The target is a DUF2493 domain-containing protein from pithoviruses.

Target sequence: MSRVLVCGDRNWSDRKFLEDYLDKINIDTLIQGDCSGADIMAKDYAERKKIACLSFPALWNEYGNRAGPIRNALMLEEGKPDFVVAFHDDMENSKGSKDMKNKAKKAGLPVVVASHERIYLA

Starting minibinder sequence: DRERRILMIAVKILEILFNDPELRHQAPEIIGQLEDVYEKAKAAGETRVVRVIERKLKYFRRKAAQ

All structures and effects described here are computational predictions, judged at the binding interface rather than measured.

## Ile6 and Ile13

Binder Ile6 rests on target Pro110, and binder Ile13 on target Phe83, Val112 and Leu121. What does p.Ile6Arg + p.Ile13Val do to this first helix?

The modelled interface deteriorates sharply, so the starting design remains the current lead, the parent of each mutant until bettered. Arg6 only grazes target Ala107 and Leu109, Val13 retains just Phe83, and binder Gln26 loses its hydrogen bond to target Ile119. Thinner hydrophobic packing is the likely cause.

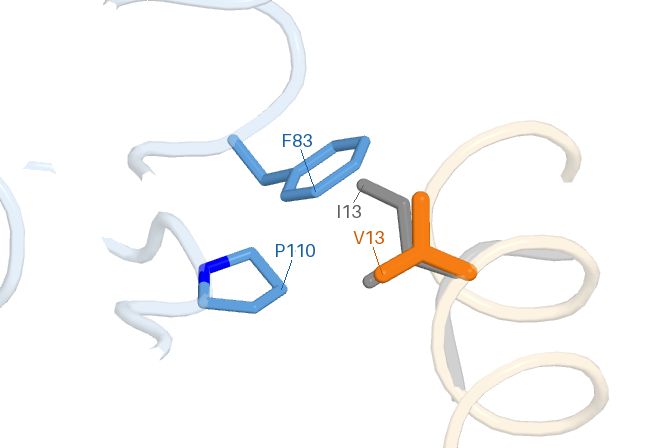
Superposed models show p.Ile13Val with target Phe83 and Pro110 (old side chain gray, new orange, target blue). In every panel, a dashed line is a polar contact in that particular model; the text counts only contacts that most of the models share.

## Gln26

On the binder's second helix, Gln26 lies against target Arg118 and hydrogen-bonds to the Ile119 backbone. How does p.Gln26Ile fare?

Predicted binding is greatly reduced. The mutant cannot be placed reliably, perhaps because isoleucine has no side-chain amide to make that bond.

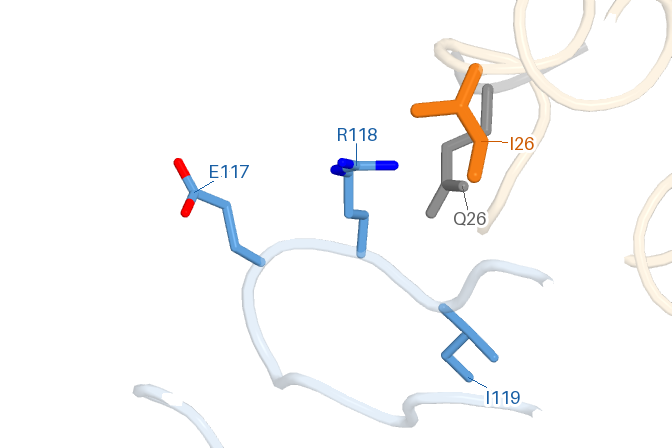
p.Gln26Ile is shown with target Glu117, Arg118 and Ile119.

## Arg5 and Ile16

Binder Arg5 forms a salt bridge with target Asp82, while binder Ile16 leans on target Lys24. What follows from p.Arg5Ser + p.Ile16Trp?

The pair is computed to be highly unfavorable. Ser5 makes no lasting contact, Trp16 meets target Ile25 instead, and binder Leu17 leaves target Tyr120. The added bulk, the lost charge or both may be responsible.

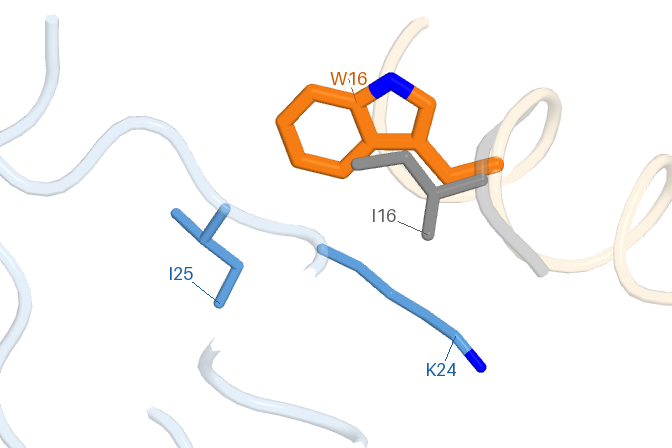
p.Ile16Trp is shown with target Lys24 and Ile25.

## Ala10

Binder Ala10, in the first helix, only brushes target Pro110 and Leu121. What happens with p.Ala10Met?

The modelled interface improves greatly, and this mutant becomes the current lead. Met10 settles against both residues, suggesting that its long, flexible, nonpolar side chain fills space alanine leaves empty. Binder Asp20 also gains packing against target Lys24, although binder Leu17 loses target Tyr120.

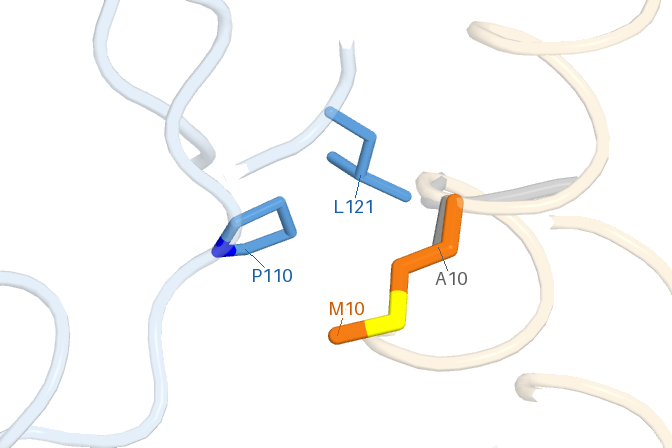
p.Ala10Met is shown with target Pro110 and Leu121.

## Arg2 and Ile13

Binder Arg2 hydrogen-bonds to the backbone of target Ala107, and binder Ile13 covers the target patch around Phe83. How does p.Arg2Met + p.Ile13Lys compare?

Predicted binding is strongly reduced, and no dependable complex emerges. Burying lysine's charge among nonpolar residues is probably costly, though losing Arg2 may contribute.

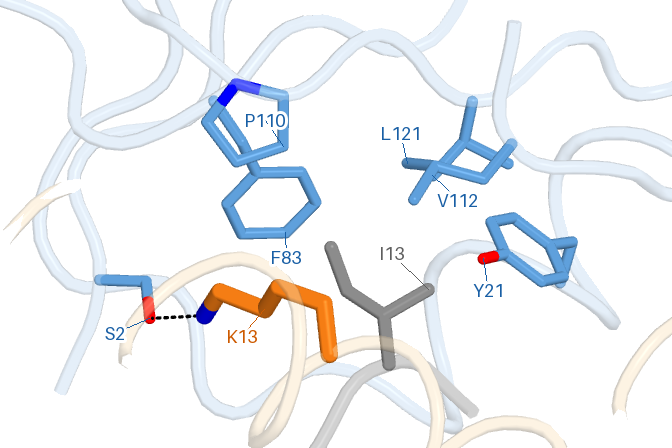
p.Ile13Lys is shown with target residues including Phe83, Val112 and Leu121.

## Met10 and Leu14

Binder Met10 and Leu14 both touch target Leu121, with Met10 also reaching Pro110. What comes of making both aromatic, in p.Met10Phe + p.Leu14Trp?

The modelled interface deteriorates severely. The binder's placement becomes uncertain, possibly because rigid rings cannot fit where more pliable chains do.

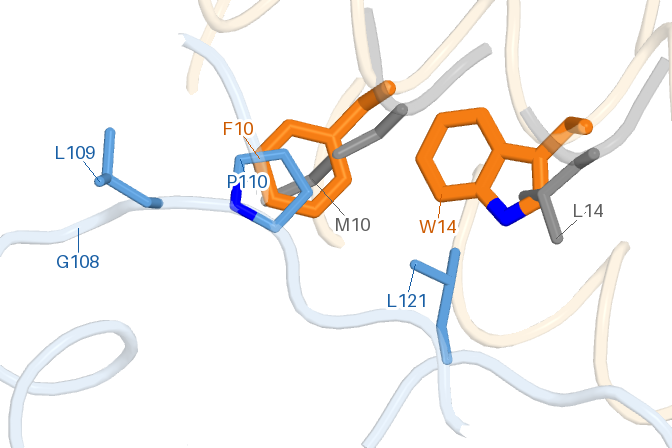
p.Met10Phe + p.Leu14Trp is shown with target Gly108, Leu109, Pro110 and Leu121.

## Ile6 and Gln33

Binder Ile6 contacts target Pro110, while second-helix Gln33 lies against target Leu121 and hydrogen-bonds to its backbone. Where does p.Ile6His + p.Gln33Trp lead?

This combination is computed to be very unfavorable. The binder docks differently, with His6 disengaged and Trp33 against target Gly108, Leu109 and Pro110. One or both original residues probably help set its orientation.

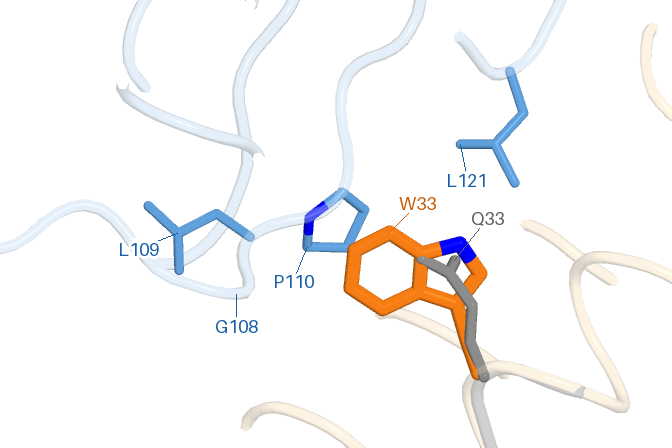
Superposed models show p.Gln33Trp with target Gly108, Leu109, Pro110 and Leu121.

## Leu14

Binder Leu14 sits against target Leu121. What is the effect of p.Leu14Tyr alone?

Predicted binding is much reduced. The binder shifts, putting Tyr14 against target Pro110, which suggests that the original arrangement cannot house a larger ring with a polar tip.

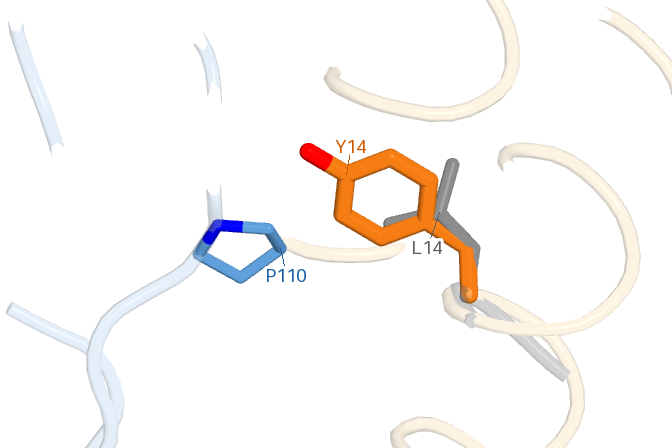
Superposed models show p.Leu14Tyr with target Pro110.

## Gln33

Binder Gln33 offers target Leu121 both packing and a hydrogen bond. How does the nonpolar substitution p.Gln33Val perform?

The modelled interface deteriorates markedly. Val33 scarcely reaches Leu121, and binder Asp20 loses its packing against target Lys24. Valine seems too short, and its side chain cannot hydrogen-bond.

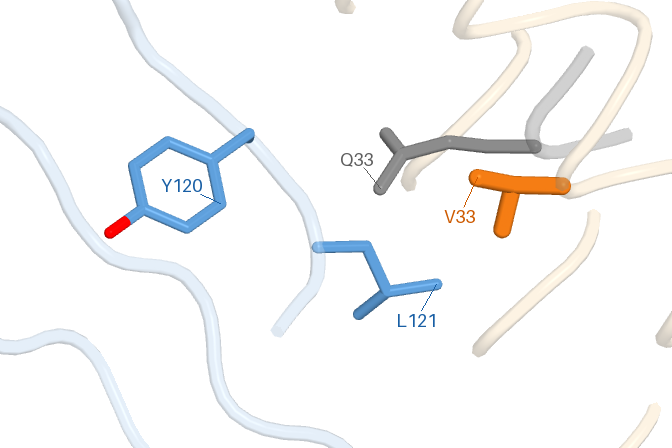
p.Gln33Val is shown with target Tyr120 and Leu121.

## Arg2 and Leu17

Binder Arg2 bonds to the target's Ala107 backbone, and binder Leu17 touches target Ile119. What do lysines do here, in p.Arg2Lys + p.Leu17Lys?

They are computed to be strongly unfavorable, leaving no trustworthy binding mode. Position 2 keeps its charge, so the new charge beside nonpolar Ile119 is the likelier culprit, though neither substitution is tested alone.

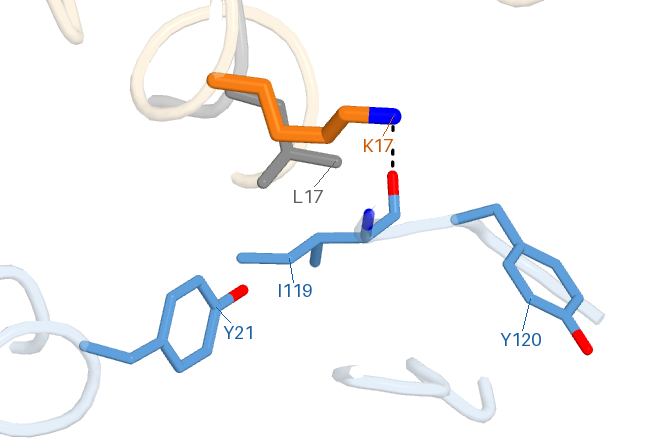
p.Leu17Lys is shown with target Tyr21, Ile119 and Tyr120.

## Ile6

Binder Ile6 rests on the ring of target Pro110. What does trimming one carbon with p.Ile6Val do?

Predicted binding is essentially unchanged, and the current lead keeps Ile6. Val6 still meets Pro110, so a smaller branched hydrophobe appears sufficient.

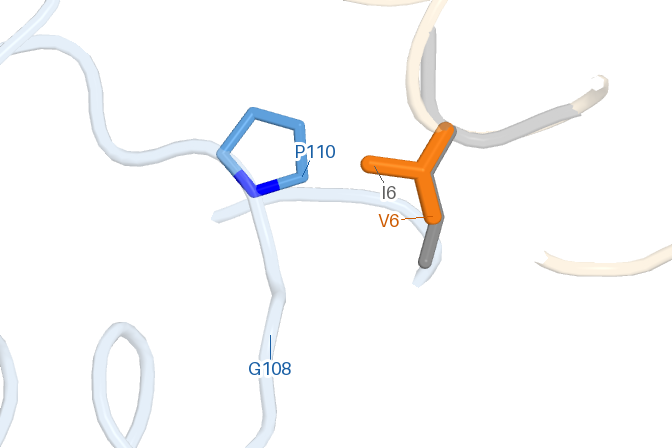
p.Ile6Val is shown with target Gly108 and Pro110.

## Leu17 and Glu22

Binder Leu17 touches target Ile119, whereas Glu22, in the binder's loop, has no consistent target partner. How does p.Leu17Asn + p.Glu22Gly turn out?

The modelled interface improves, and both substitutions join Met10 in the current lead. Asn17 lies against target Tyr21 and hydrogen-bonds to it, a plausible source of the gain. Gly22 remains without a partner but might help the loop turn, so the credit cannot be assigned.

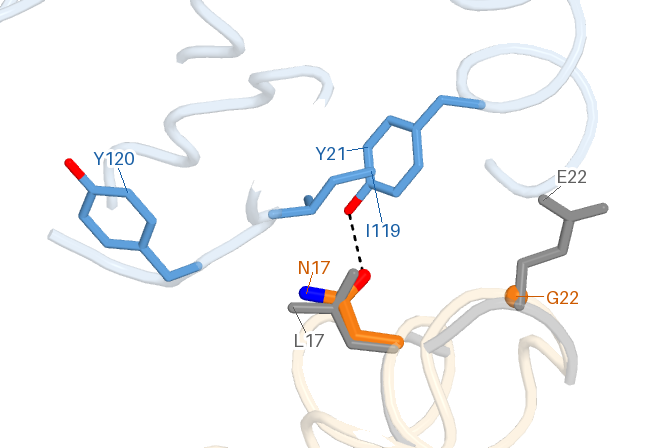
p.Leu17Asn + p.Glu22Gly is shown with target Tyr21, Ile119 and Tyr120.

## Ile16

Binder Ile16 lies along target Lys24. What does a polar side chain bring, in p.Ile16Gln?

Predicted binding is reduced. Gln16 merely skims target Lys24 and Ile25, and binder Asn17 loses its packing against target Tyr21. Isoleucine probably suits the lysine's hydrocarbon stem better.

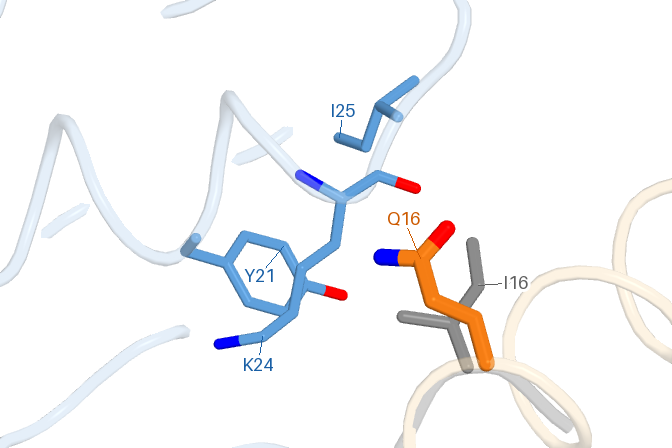
p.Ile16Gln is shown with target Tyr21, Lys24 and Ile25.

## Gln33 again

Binder Gln33 still contacts target Leu121 and bonds to its backbone. Leucine is nearer to glutamine in size than valine is, so how does p.Gln33Leu compare?

The substitution is computed to be highly unfavorable. Like valine, Leu33 hardly meets Leu121, pointing to the amide's hydrogen bond as the feature that matters.

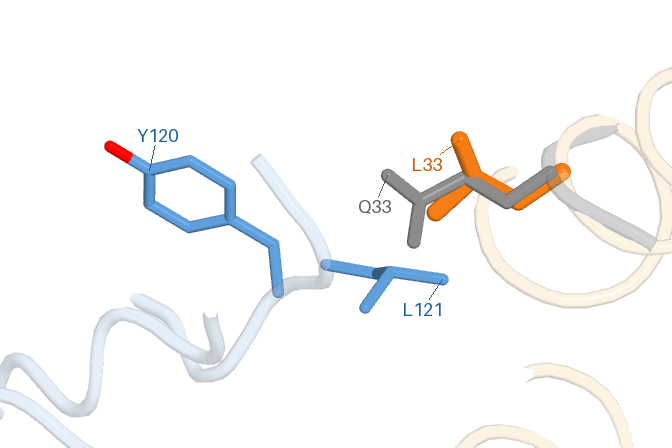
p.Gln33Leu is shown with target Tyr120 and Leu121.

## Ile13

Binder Ile13 nestles among target Phe83, Val112 and Leu121. What happens when p.Ile13Trp enlarges it?

The modelled interface deteriorates drastically. No convincing docked arrangement remains, presumably because the indole ring is too large for this hollow.

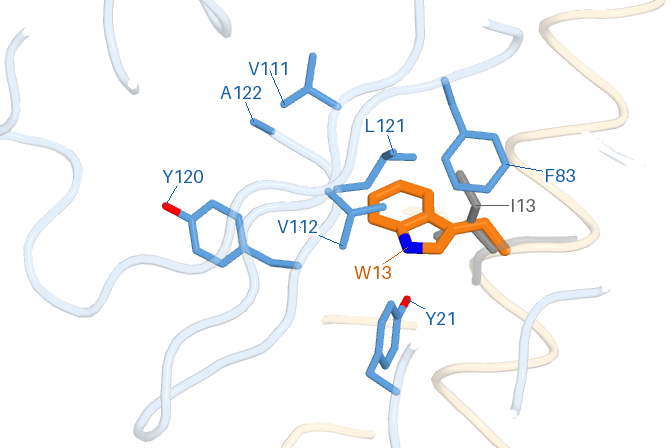
Superposed models show p.Ile13Trp with target residues including Tyr21, Phe83, Val112 and Leu121.

## Arg5

Binder Arg5 pairs with target Asp82. What results when p.Arg5Asn removes the charge?

The change is computed to be about neutral, and the current lead retains Arg5. Asn5 has no stable target contact, so the salt bridge seems to add little, perhaps because water competes for both charges.

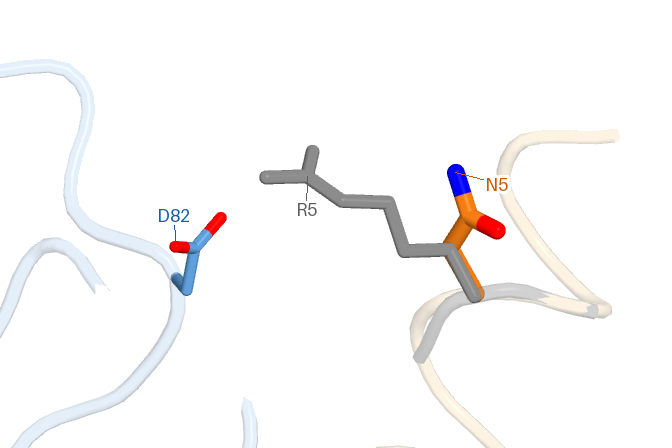
p.Arg5Asn is shown with target Asp82.

## Gln26 and Gln33

Binder Gln26 and Gln33 hydrogen-bond to the target backbone at Ile119 and Leu121, respectively. How does p.Gln26Glu + p.Gln33Tyr fare?

Predicted binding is sharply reduced, and the binder's position is unresolved. Glutamate lacks glutamine's hydrogen-bond donor and tyrosine has a very different shape, so either could break the grip on this strand.

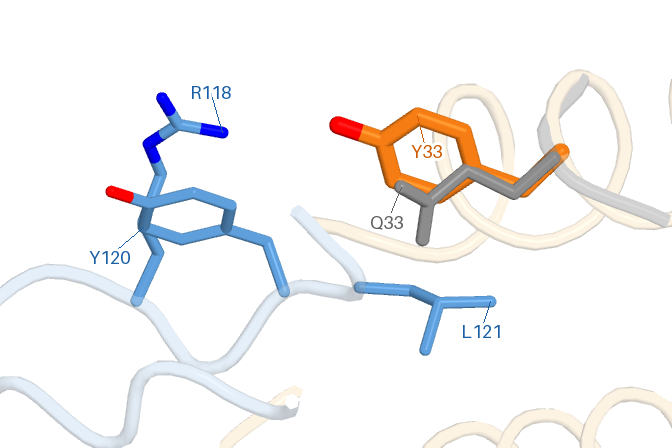
p.Gln33Tyr is shown with target Arg118, Tyr120 and Leu121.

## Arg5 and Ile13

Binder Arg5 bridges to target Asp82, and binder Ile13 occupies the neighboring Phe83 patch. What does p.Arg5Lys + p.Ile13Tyr yield?

The modelled interface deteriorates badly, with no reliable fit. Since position 5 tolerates even asparagine, tyrosine's bulk and hydroxyl are the more probable cause.

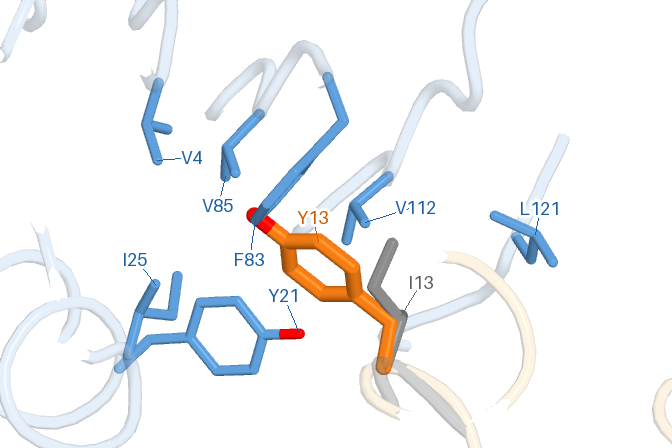
Superposed models show p.Ile13Tyr with target residues including Phe83, Val85, Val112 and Leu121.

## Ile13 and Gln33

Binder Ile13 and Gln33 contact target Leu121 from different helices. What is the effect of p.Ile13Tyr + p.Gln33Ala?

This mutant is computed to be very unfavorable and cannot be docked with any certainty. Tyrosine may crowd the hydrophobic patch, while alanine lacks the amide that bonds to Leu121.

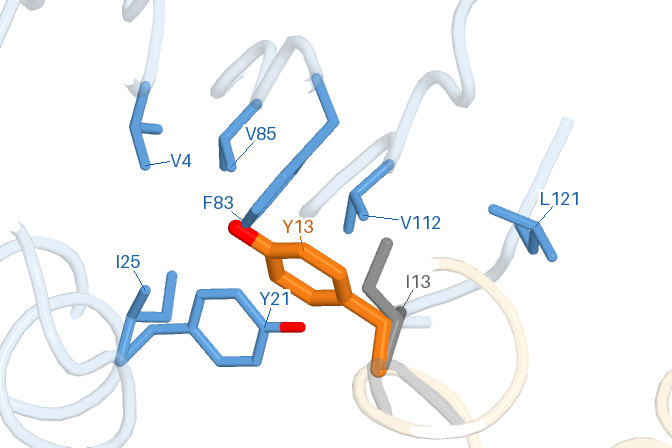
Superposed models show p.Ile13Tyr with target residues including Tyr21, Phe83, Val112 and Leu121.

## What the predictions favor

The best design of the series carries p.Ala10Met + p.Leu17Asn + p.Glu22Gly. Its interface is confidently modelled, and its predicted binding is greatly improved over the start.

Final sequence: DRERRILMIMVKILEINFNDPGLRHQAPEIIGQLEDVYEKAKAAGETRVVRVIERKLKYFRRKAAQ

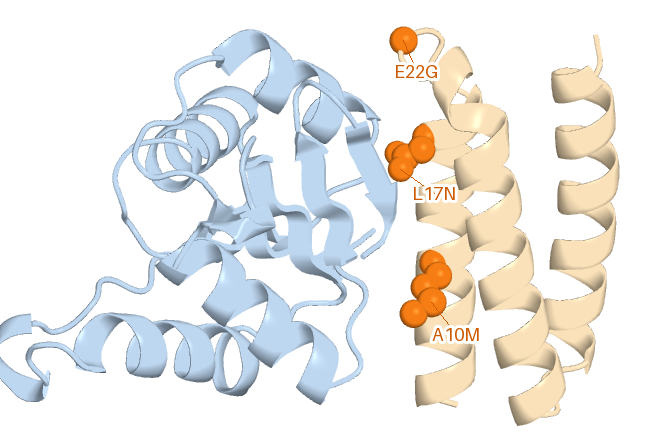
The final complex shows the target in pale blue and the binder in pale orange, with side chains that differ from the start as orange spheres.

The predictions favor a first helix that covers target Phe83, Pro110, Val112 and Leu121 with well-fitted, nonaromatic hydrophobes: methionine at binder position 10, isoleucine at 13, leucine at 14, and isoleucine or valine at 6. Binder Ile9 shares this surface but is never varied. Further along, isoleucine at 16 suits target Lys24, and asparagine at 17, tested only with glycine at 22, engages target Tyr21.

On the binder's second helix, the models favor glutamines at 26 and 33, which hydrogen-bond to the target backbone at Ile119 and Leu121. The salt bridge from binder Arg5 appears dispensable, while those from binder Asp20 to target Lys24 and binder Glu29 to target Arg118 go untested.

The predictions argue against aromatic rings at binder positions 13 and 14, glutamine at 16, and nonpolar replacements at 26 or 33. Lysine at 13 or 17 also looks best avoided, although that evidence comes only from paired substitutions.